The target is an Sm domain-containing protein from the Asgard group.

Target sequence: MNYQMAAYNSQPINRLRKAHNNFIGIKLKDNREYRGYLDAQDQHMNIVLRNAMEFYKGEKIAAYGKVFIRGNNIVWIQIDLTAEK

Starting nanobody, numbered sequentially along the chain: EVQLVESGGRLVRTGGSLRLSCAASGRTYGIVIAGWFRQAPGKEREVVAAIKWDDGDTWHADFVKGRFTISRDNAKNTVYLQMNSLKPEDTAVYYCAATFFDLVLGEILNYWGQGTQVTVSS

Predicted structure:
């Protein structure tokens, strides 16, 4: 392994973030959030999450085996989440 | 790779206005969302506004209540945040960010800029 590669991954100016095990959070226009594992995506931002949890105002309100999210409802995709449970 | 460079942060008085710019370069074809985040000392980073790269649809957080407006210039690959009616509570480092879809590898990536300081004085 190159020392530069190790330093790059551990240092504070790392500007690229990649989801751990494809676990992501999706914020929607109505302030609902889904957190789950990325199962499918397309060029229109349509996304399927598996083992998804739905949140509203910070509270988990439901869980799903799979959920389909239309790209036009997505505000932001958060990838620096730590999977819980 | 995508690179994001913010500019425009400075000291302004309460009630003032400021426009932030974020220039995107590199593999910008894969960008699907661009946004502005802010982080005050000792606080968590929070999303301020976001814009869809393809159709320009925008979203703004409730705490900016029509005071801030995100926009972009497709020809320049530049995203803006117009900030009006600034308050001391708006003092923070502002970060430009982009969500990138790598459909070949089936991955979602976030790219971040280095941040630009906005300070709003009483």
């Amino acid at each position: 392994m190159n020392y530069q590669m190790a330093a790059y991954n551990s240092q504070p100016i790392n500007r690229l973030r990649k989801a751990h095990n494809n676990f992501i959070g999706i914020k929607l226009k109505d302030n609902r959030e889904y957190r789950g594992y990325l199962d499918a995506q397309d060029q229109h931002m349509n996304i399927v999450l598996r083992n998804a949890m739905e949140f509203y105002k910070g509270e988990k309100i439901a869980a799903y085996g799979k959920v389909f999210i239309r790209g036009n409802n997505i505000v932001w995709i958060q990838i620096d989440l730590t999977a819980e449970k | 790779e995508v690179q994001l460079v913010e500019s425009g942060g400075r000291l302004v008085r309460t009630g003032g206005s400021l426009r932030l710019s974020c220039a995107a370069s590199g593999r910008t074809y894969g960008i699907v969302i661009a946004g502005w985040f802010r982080q005050a000392p000792g606080k968590e980073r929070e999303v301020v506004a976001a814009i869809k790269w393809d159709d320009g649809d925008t979203w703004h957080a409730d705490f900016v209540k029509g005071r801030f407006t995100i926009s972009r210039d497709n020809a320049k690959n530049t995203v803006y945040l117009q900030m009006n009616s600034l308050k001391p509570e708006d003092t923070a480092v502002y970060y430009c960010a982009a969500t990138f879809f790598d459909l070949v590898l089936g991955e979602i990536l976030n790219y971040w800029g280095q941040g630009t300081q906005v300070t709003v004085s009483s």

All structures and outcomes described here are computed predictions, not laboratory measurements.

What does A98S+T99L do in the binder's CDR3 loop, where Ala98 grazes the target's Trp76 and Thr99 rests on its Ile77?

Prediction: The pair is beneficial and becomes the running best. Ser98 stays marginal, while Leu99 contacts both Trp76 and Ile77 of the target. Leucine probably suits this hydrophobic patch better than the shorter, polar threonine, although this round cannot separate the two changes.

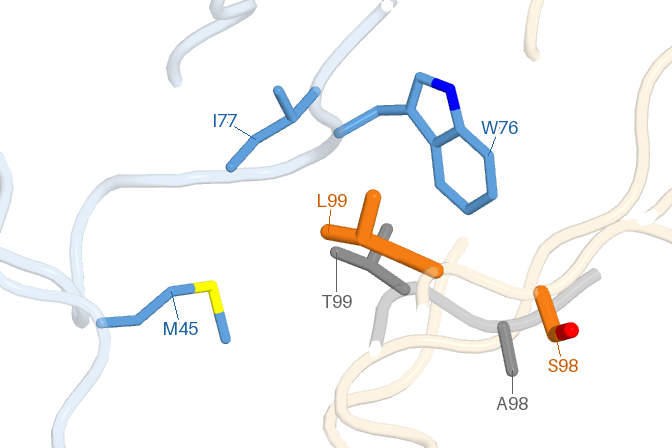
A98S+T99L near target Met45, Trp76 and Ile77, with old side chains in gray, new ones in orange and target residues in blue. The close-ups each come from a single predicted structure, whose polar contacts are dashed; only those that persist from model to model count as bonds in the text.

How does G106I fare, replacing a CDR3 glycine that only brushes the target's Gln41?

Prediction: This change is beneficial and is carried forward. The binder shifts, Ile106 lightly touches target Leu16 and Gln41, and binder Asn110 gains a hydrogen bond to target Gln78. With so little direct contact, the benefit may come from restraining a loop that glycine leaves flexible.

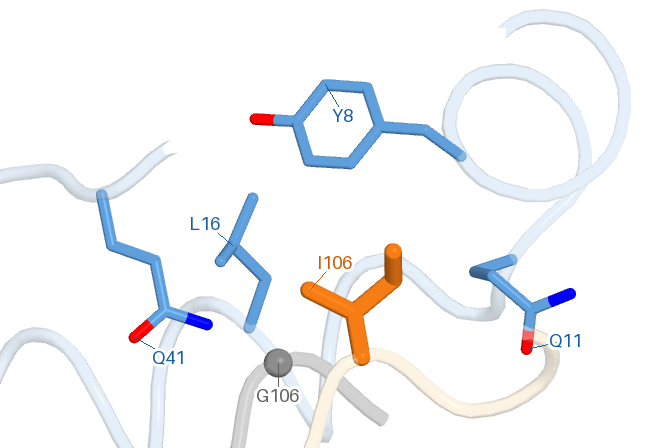
G106I near target Gln11, Leu16 and Gln41, with the old binder laid onto the new pose.

What about I106G+N110Q? Binder Ile106 skims target Leu16 and Gln41. Asn110, also in CDR3, lies against target Trp76 and hydrogen-bonds to Gln78 and the backbone of Ile77 and Ile79.

Prediction: Together they are deleterious, so the running best stands. The backbone of Gly106 bonds to target Gln41, but Gln110, resting on target Trp76 and Ile79, loses the asparagine's hydrogen bonds. The longer amide may overshoot its partners, and restoring glycine may add to the cost.

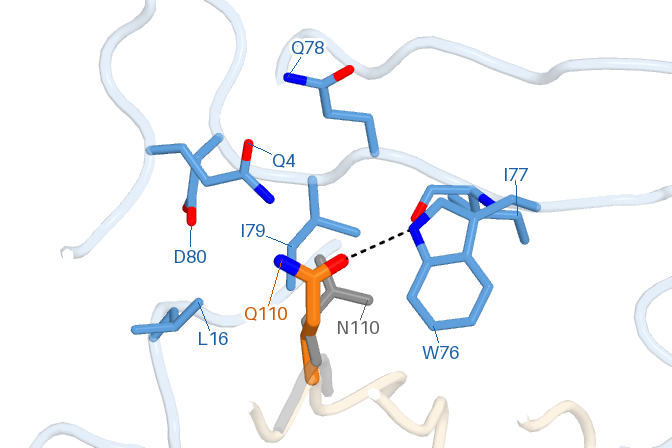
N110Q beside target Trp76, Ile77, Gln78 and Ile79, with the old binder laid onto the new pose.

What follows from L103I, at a CDR3 leucine with no lasting target contact in the running best?

Prediction: The swap is neutral and is not kept. Ile103 reaches target Gln41, Asp42 and Gln43, but a hydrocarbon side chain may gain little from such polar neighbours.

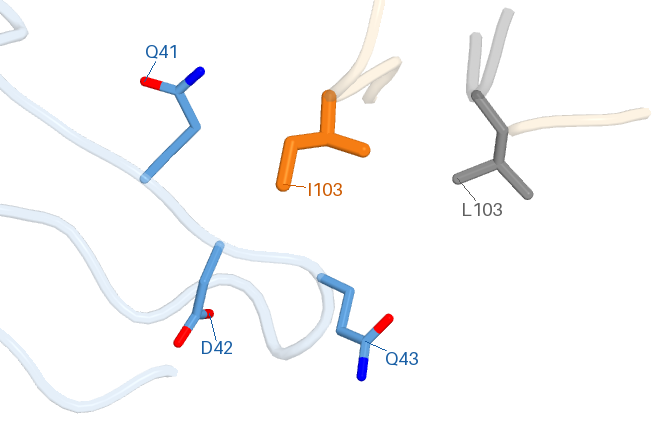
L103I near target Gln41, Asp42 and Gln43, with the old binder laid onto the new pose.

How does L109F+N110Q compare? Binder Leu109 just reaches target Ile79, while binder Asn110 contacts the target from Trp76 to Ile79.

Prediction: The combination is strongly deleterious and is dropped. The binder can no longer be placed reliably, so its new contacts are unknown. N110Q also features in an earlier unfavourable pair, which casts suspicion on it, but the bulkier Phe109 could contribute.

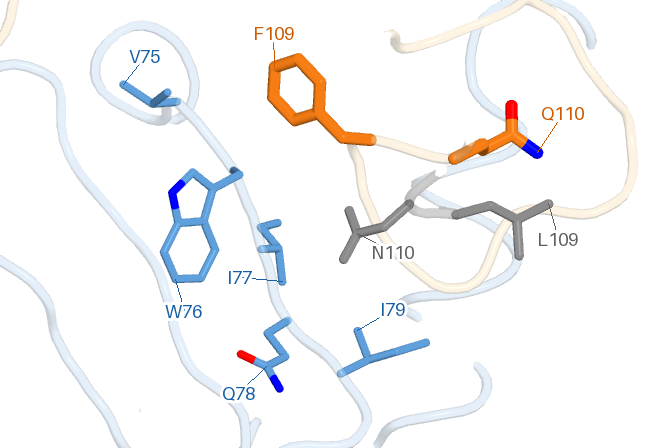
L109F+N110Q beside the target stretch from Val75 to Ile79.

What happens with L105D, which puts a charge in place of a CDR3 leucine that has no regular partner on the target?

Prediction: The effect is neutral, and leucine stays. Asp105 finds no steady partner either, suggesting that this position faces solvent.

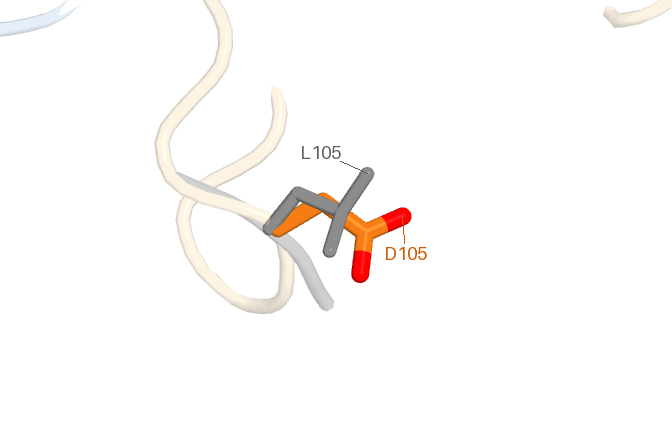
L105D, with the old binder laid onto the new pose and no target residue close enough to draw.

What does I108Y do, where the CDR3 isoleucine leans on the target's Ile79?

Prediction: Tyrosine is beneficial and joins the running best. In a shifted pose, it contacts target Gln41, Met45 and Ile79 and hydrogen-bonds to the backbone of Asp42, Gln43 and Met45. Binder Ile106 also gains a backbone hydrogen bond to target Gln41. The site seems to suit a ring that covers nonpolar surface while carrying a hydroxyl toward exposed backbone.

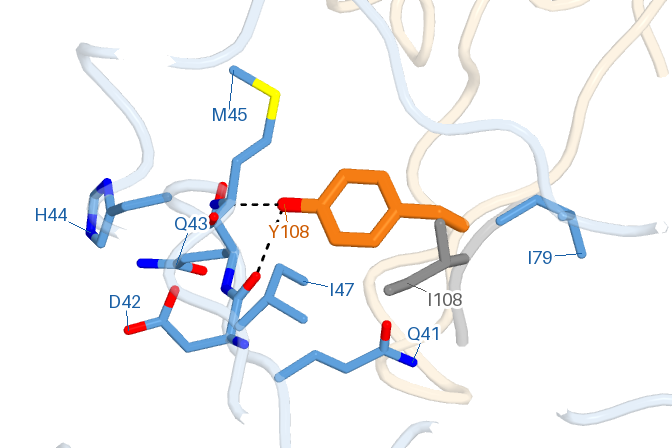
I108Y among target Gln41, Asp42, Gln43, Met45 and Ile79.

And I106Y, when binder Ile106 now touches target Gln11 and bonds through its backbone to target Gln41?

Prediction: This round is neutral, leaving isoleucine in place. Tyr106 lies against target Arg15 and Asp42 and keeps the backbone bond, which needs no particular side chain. It appears to trade one contact for others of similar worth.

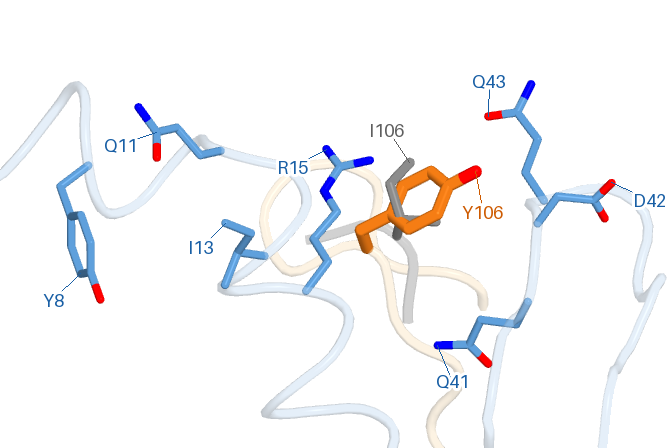
I106Y near target Gln11, Arg15, Gln41 and Asp42.

What comes of K52R in CDR2, where the lysine rests on target Met45 and sits near the like charge of target Lys29?

Prediction: Arginine is neutral and is not adopted. It hydrogen-bonds to the backbone of target Gly71 and Ile74 and avoids Lys29, but gives up Met45. The gains and the loss plausibly cancel.

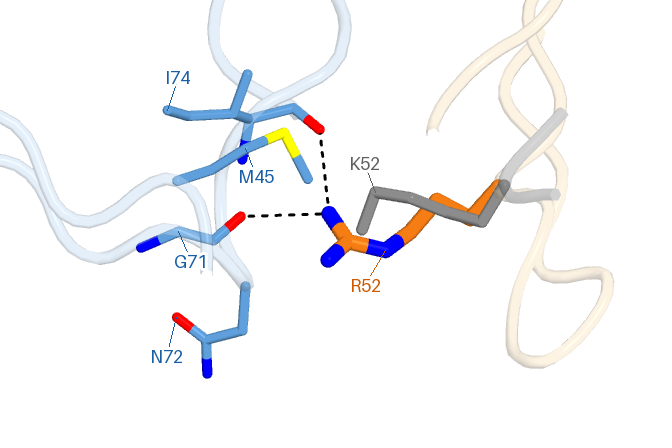
K52R near target Met45, Gly71, Asn72 and Ile74.

How does the design respond to F101S, at a CDR3 ring lying against the target's Asp42 and Gln43?

Prediction: The change is strongly deleterious, and Phe101 is retained. No dependable model of the complex emerges. Serine is presumably too small to replace the ring, whether as a contact surface or as a support for the loop.

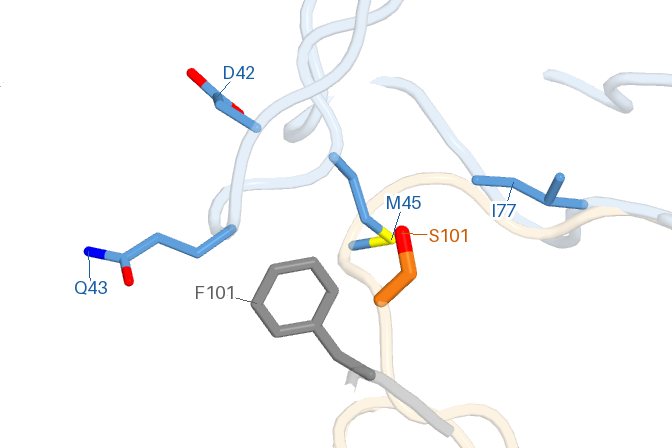
F101S laid onto the earlier design's pose, near target Asp42, Gln43, Met45 and Ile77.

What about L99I, which exchanges the binder leucine on target Trp76 and Ile77 for its isomer?

Prediction: It is strongly deleterious and is set aside. Ile99 touches the same residues, but the binder shifts. Its Tyr108 loses the bond to target Gln43, and its Asn110 loses both the contact with target Trp76 and the bond to Gln78. Branching next to the backbone may fit poorly here and displace the rest of CDR3.

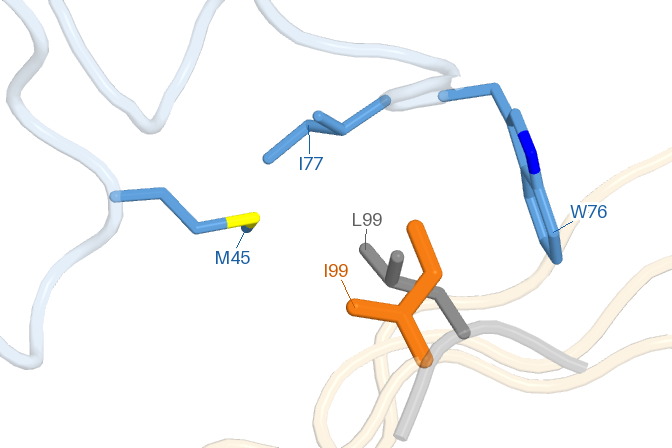
L99I beside target Met45, Trp76 and Ile77.

What does N110E do? The binder's asparagine touches target Trp76 and Ile79 and hydrogen-bonds to Gln78 and the backbone of Ile77 and Ile79.

Prediction: Glutamate is deleterious, so asparagine remains. The pose moves, and Glu110 is left with only a hydrogen bond to target Trp76. Its side chain is longer and cannot donate hydrogen bonds as an amide does, which probably breaks the network.

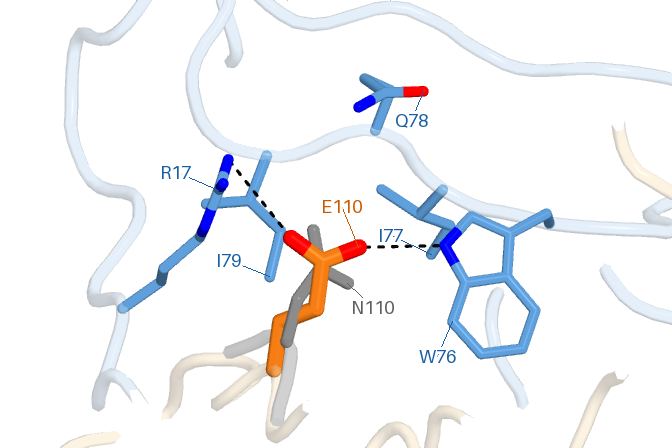
N110E near target Trp76, Ile77, Gln78 and Ile79, with the old binder laid onto the new pose.

How does I106H fare, given the binder isoleucine's contact with target Gln11 and its backbone bond to target Gln41?

Prediction: The result is neutral, and the running best is unchanged. His106 keeps that bond and adds a hydrogen bond to the backbone of target Gln41. Since isoleucine, tyrosine and histidine fare alike, having a side chain here may matter more than its identity.

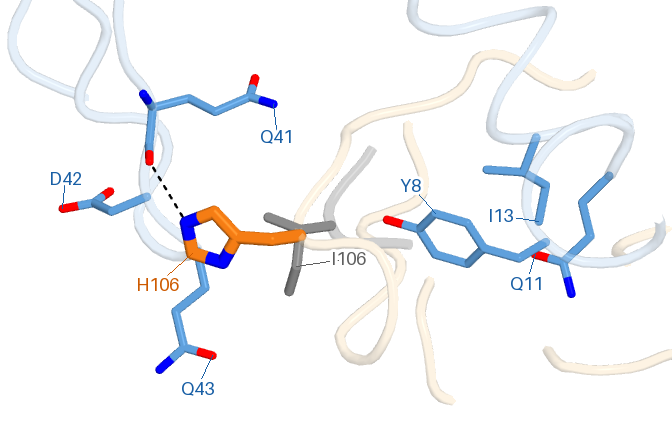
I106H near target Gln11, Gln41, Asp42 and Gln43.

What follows from I33V+Y108W? Ile33 in CDR1 sits on target Met45 and Trp76. Binder Tyr108 contacts target Gln41, Met45 and Ile79 and bonds to the nearby backbone.

Prediction: This pair is deleterious and is not carried forward. Val33 keeps the same partners. Trp108 spreads over target Gln41, Gln43, Met45, Ile77 and Ile79 in a shifted pose, but makes none of tyrosine's hydrogen bonds. Their loss is the likelier cause, though the smaller valine cannot be excluded.

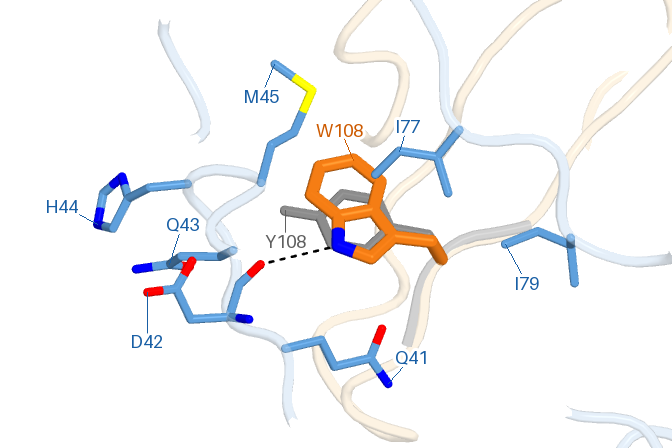
Y108W among target Gln41, Gln43, Met45, Ile77 and Ile79, with the old binder laid onto the new pose.

And L99Y+V104M in CDR3, where Leu99 covers target Trp76 and Ile77 and Val104 makes no persistent contact?

Prediction: The round is deleterious, and neither change is kept. Met104 stays unengaged, while Tyr99 adds contact with target Ile79 and a hydrogen bond to Gln41. As the pose shifts, however, binder Phe101 leaves target Gln43, and binder Ile106 and Tyr108 lose their bonds to target Gln41 and Asp42, respectively. The larger ring may be crowding the loop.

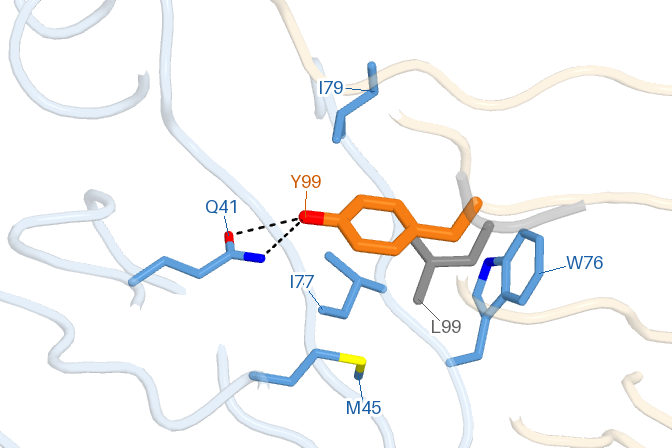
L99Y near target Gln41, Trp76, Ile77 and Ile79.

What happens with A50W, at a CDR2 alanine in faint contact with the target's Val75?

Prediction: Tryptophan is strongly deleterious, so alanine stays. The binder's placement becomes too uncertain to read contacts from. There is probably no room for so large a ring.

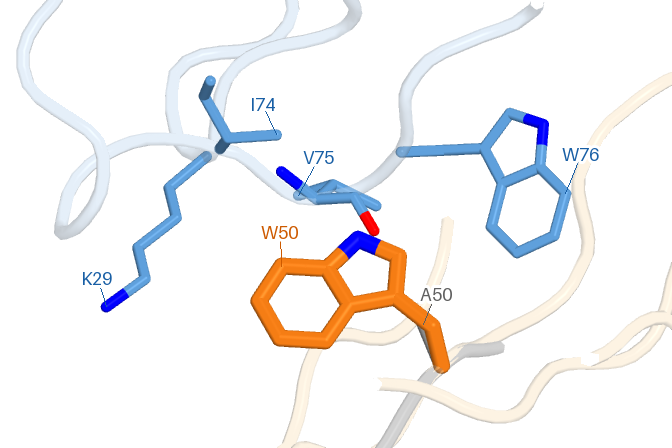
A50W laid onto the earlier design's pose, near target Lys29, Ile74, Val75 and Trp76.

What comes of Y108E, replacing the binder ring that meets target Gln41, Met45 and Ile79 and bonds to the backbone around Asp42?

Prediction: The substitution is strongly deleterious and is discarded. It yields no trustworthy arrangement of the two proteins. Glutamate lacks both ring and hydroxyl, and its charge may be unwelcome near target Asp42 and the nonpolar Met45.

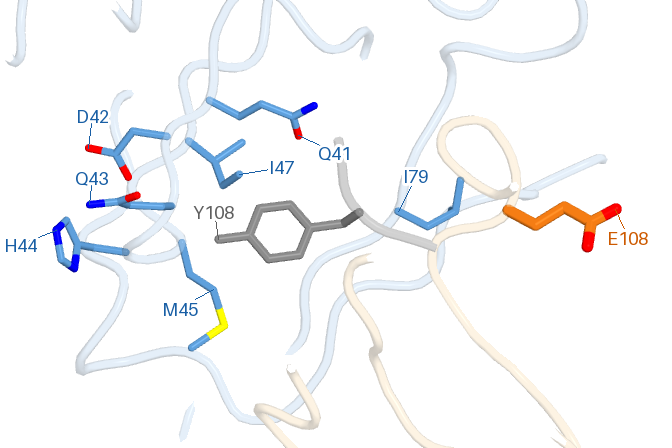
Y108E laid onto the earlier design's pose, near target Gln41, Asp42, Met45 and Ile79.

How does S98G compare, removing a CDR3 side chain at the very edge of target Trp76?

Prediction: Glycine is deleterious, and serine is kept. The glancing contact persists, so the contacts do not explain the result. Extra flexibility at the base of the loop is one possibility.

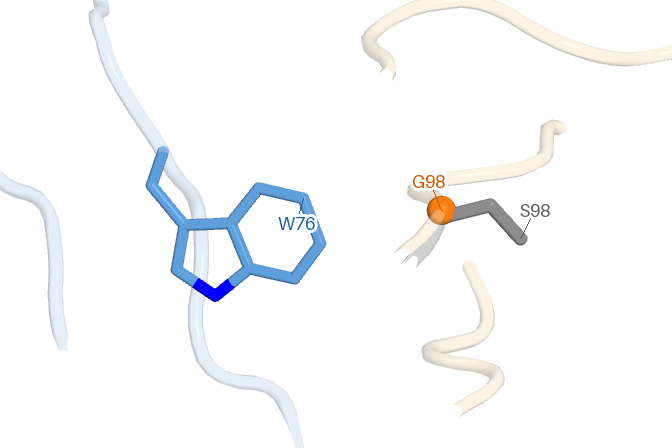
S98G beside target Trp76.

What about S98L, which enlarges the same binder serine that skims target Trp76?

Prediction: Leucine is also deleterious, and the running best holds. Leu98 scarcely meets target Trp76, again leaving no explanation in the contacts. Its bulk may disturb the binder's own structure.

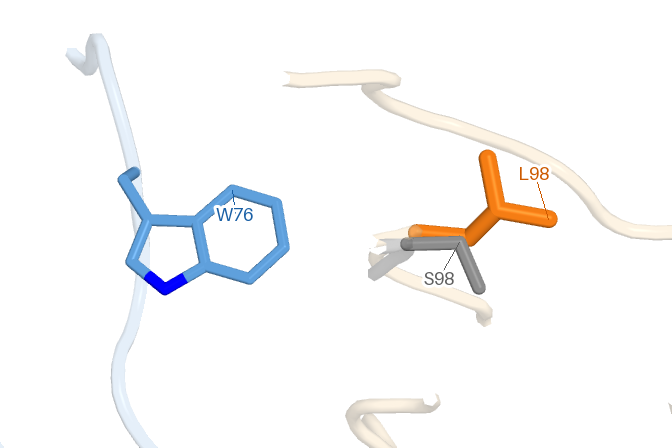
S98L beside target Trp76.

Which design is best overall?

The nanobody carrying A98S+T99L+G106I+I108Y is predicted to be far better than the start, and its interface is modelled with confidence.

Its sequence: EVQLVESGGRLVRTGGSLRLSCAASGRTYGIVIAGWFRQAPGKEREVVAAIKWDDGDTWHADFVKGRFTISRDNAKNTVYLQMNSLKPEDTAVYYCASLFFDLVLIEYLNYWGQGTQVTVSS

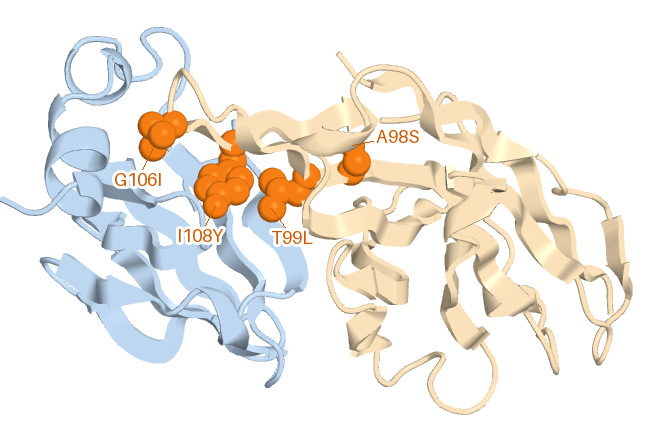
The final complex, with the target in pale blue, the binder in pale orange and side chains that differ from the start as orange spheres.

What does this target want from a binder?

The predictions favor hydrophobic cover for target Met45, Trp76 and Ile77, supplied by binder Ile33, Phe37, Ala97 and Leu99. Shape matters at position 99, where leucine is much preferred to isoleucine. They also favor a ring at binder 101, tyrosine at 108 to combine nonpolar contact with bonds to the target backbone, and asparagine's short amide at 110. Binder Asp57 forms a salt bridge with target Lys29, and binder Val47 and Trp59 meet target Lys27, though no round tests them.

Binder position 106 accepts varied side chains in place of glycine, and 52, 103 and 105 tolerate the changes tried. The predictions argue against great bulk at binder 50, glycine or leucine at 98, serine at 101 and glutamate at 108 or 110, and against new contacts that come at the expense of the hydrogen bonds of Tyr108 and Asn110.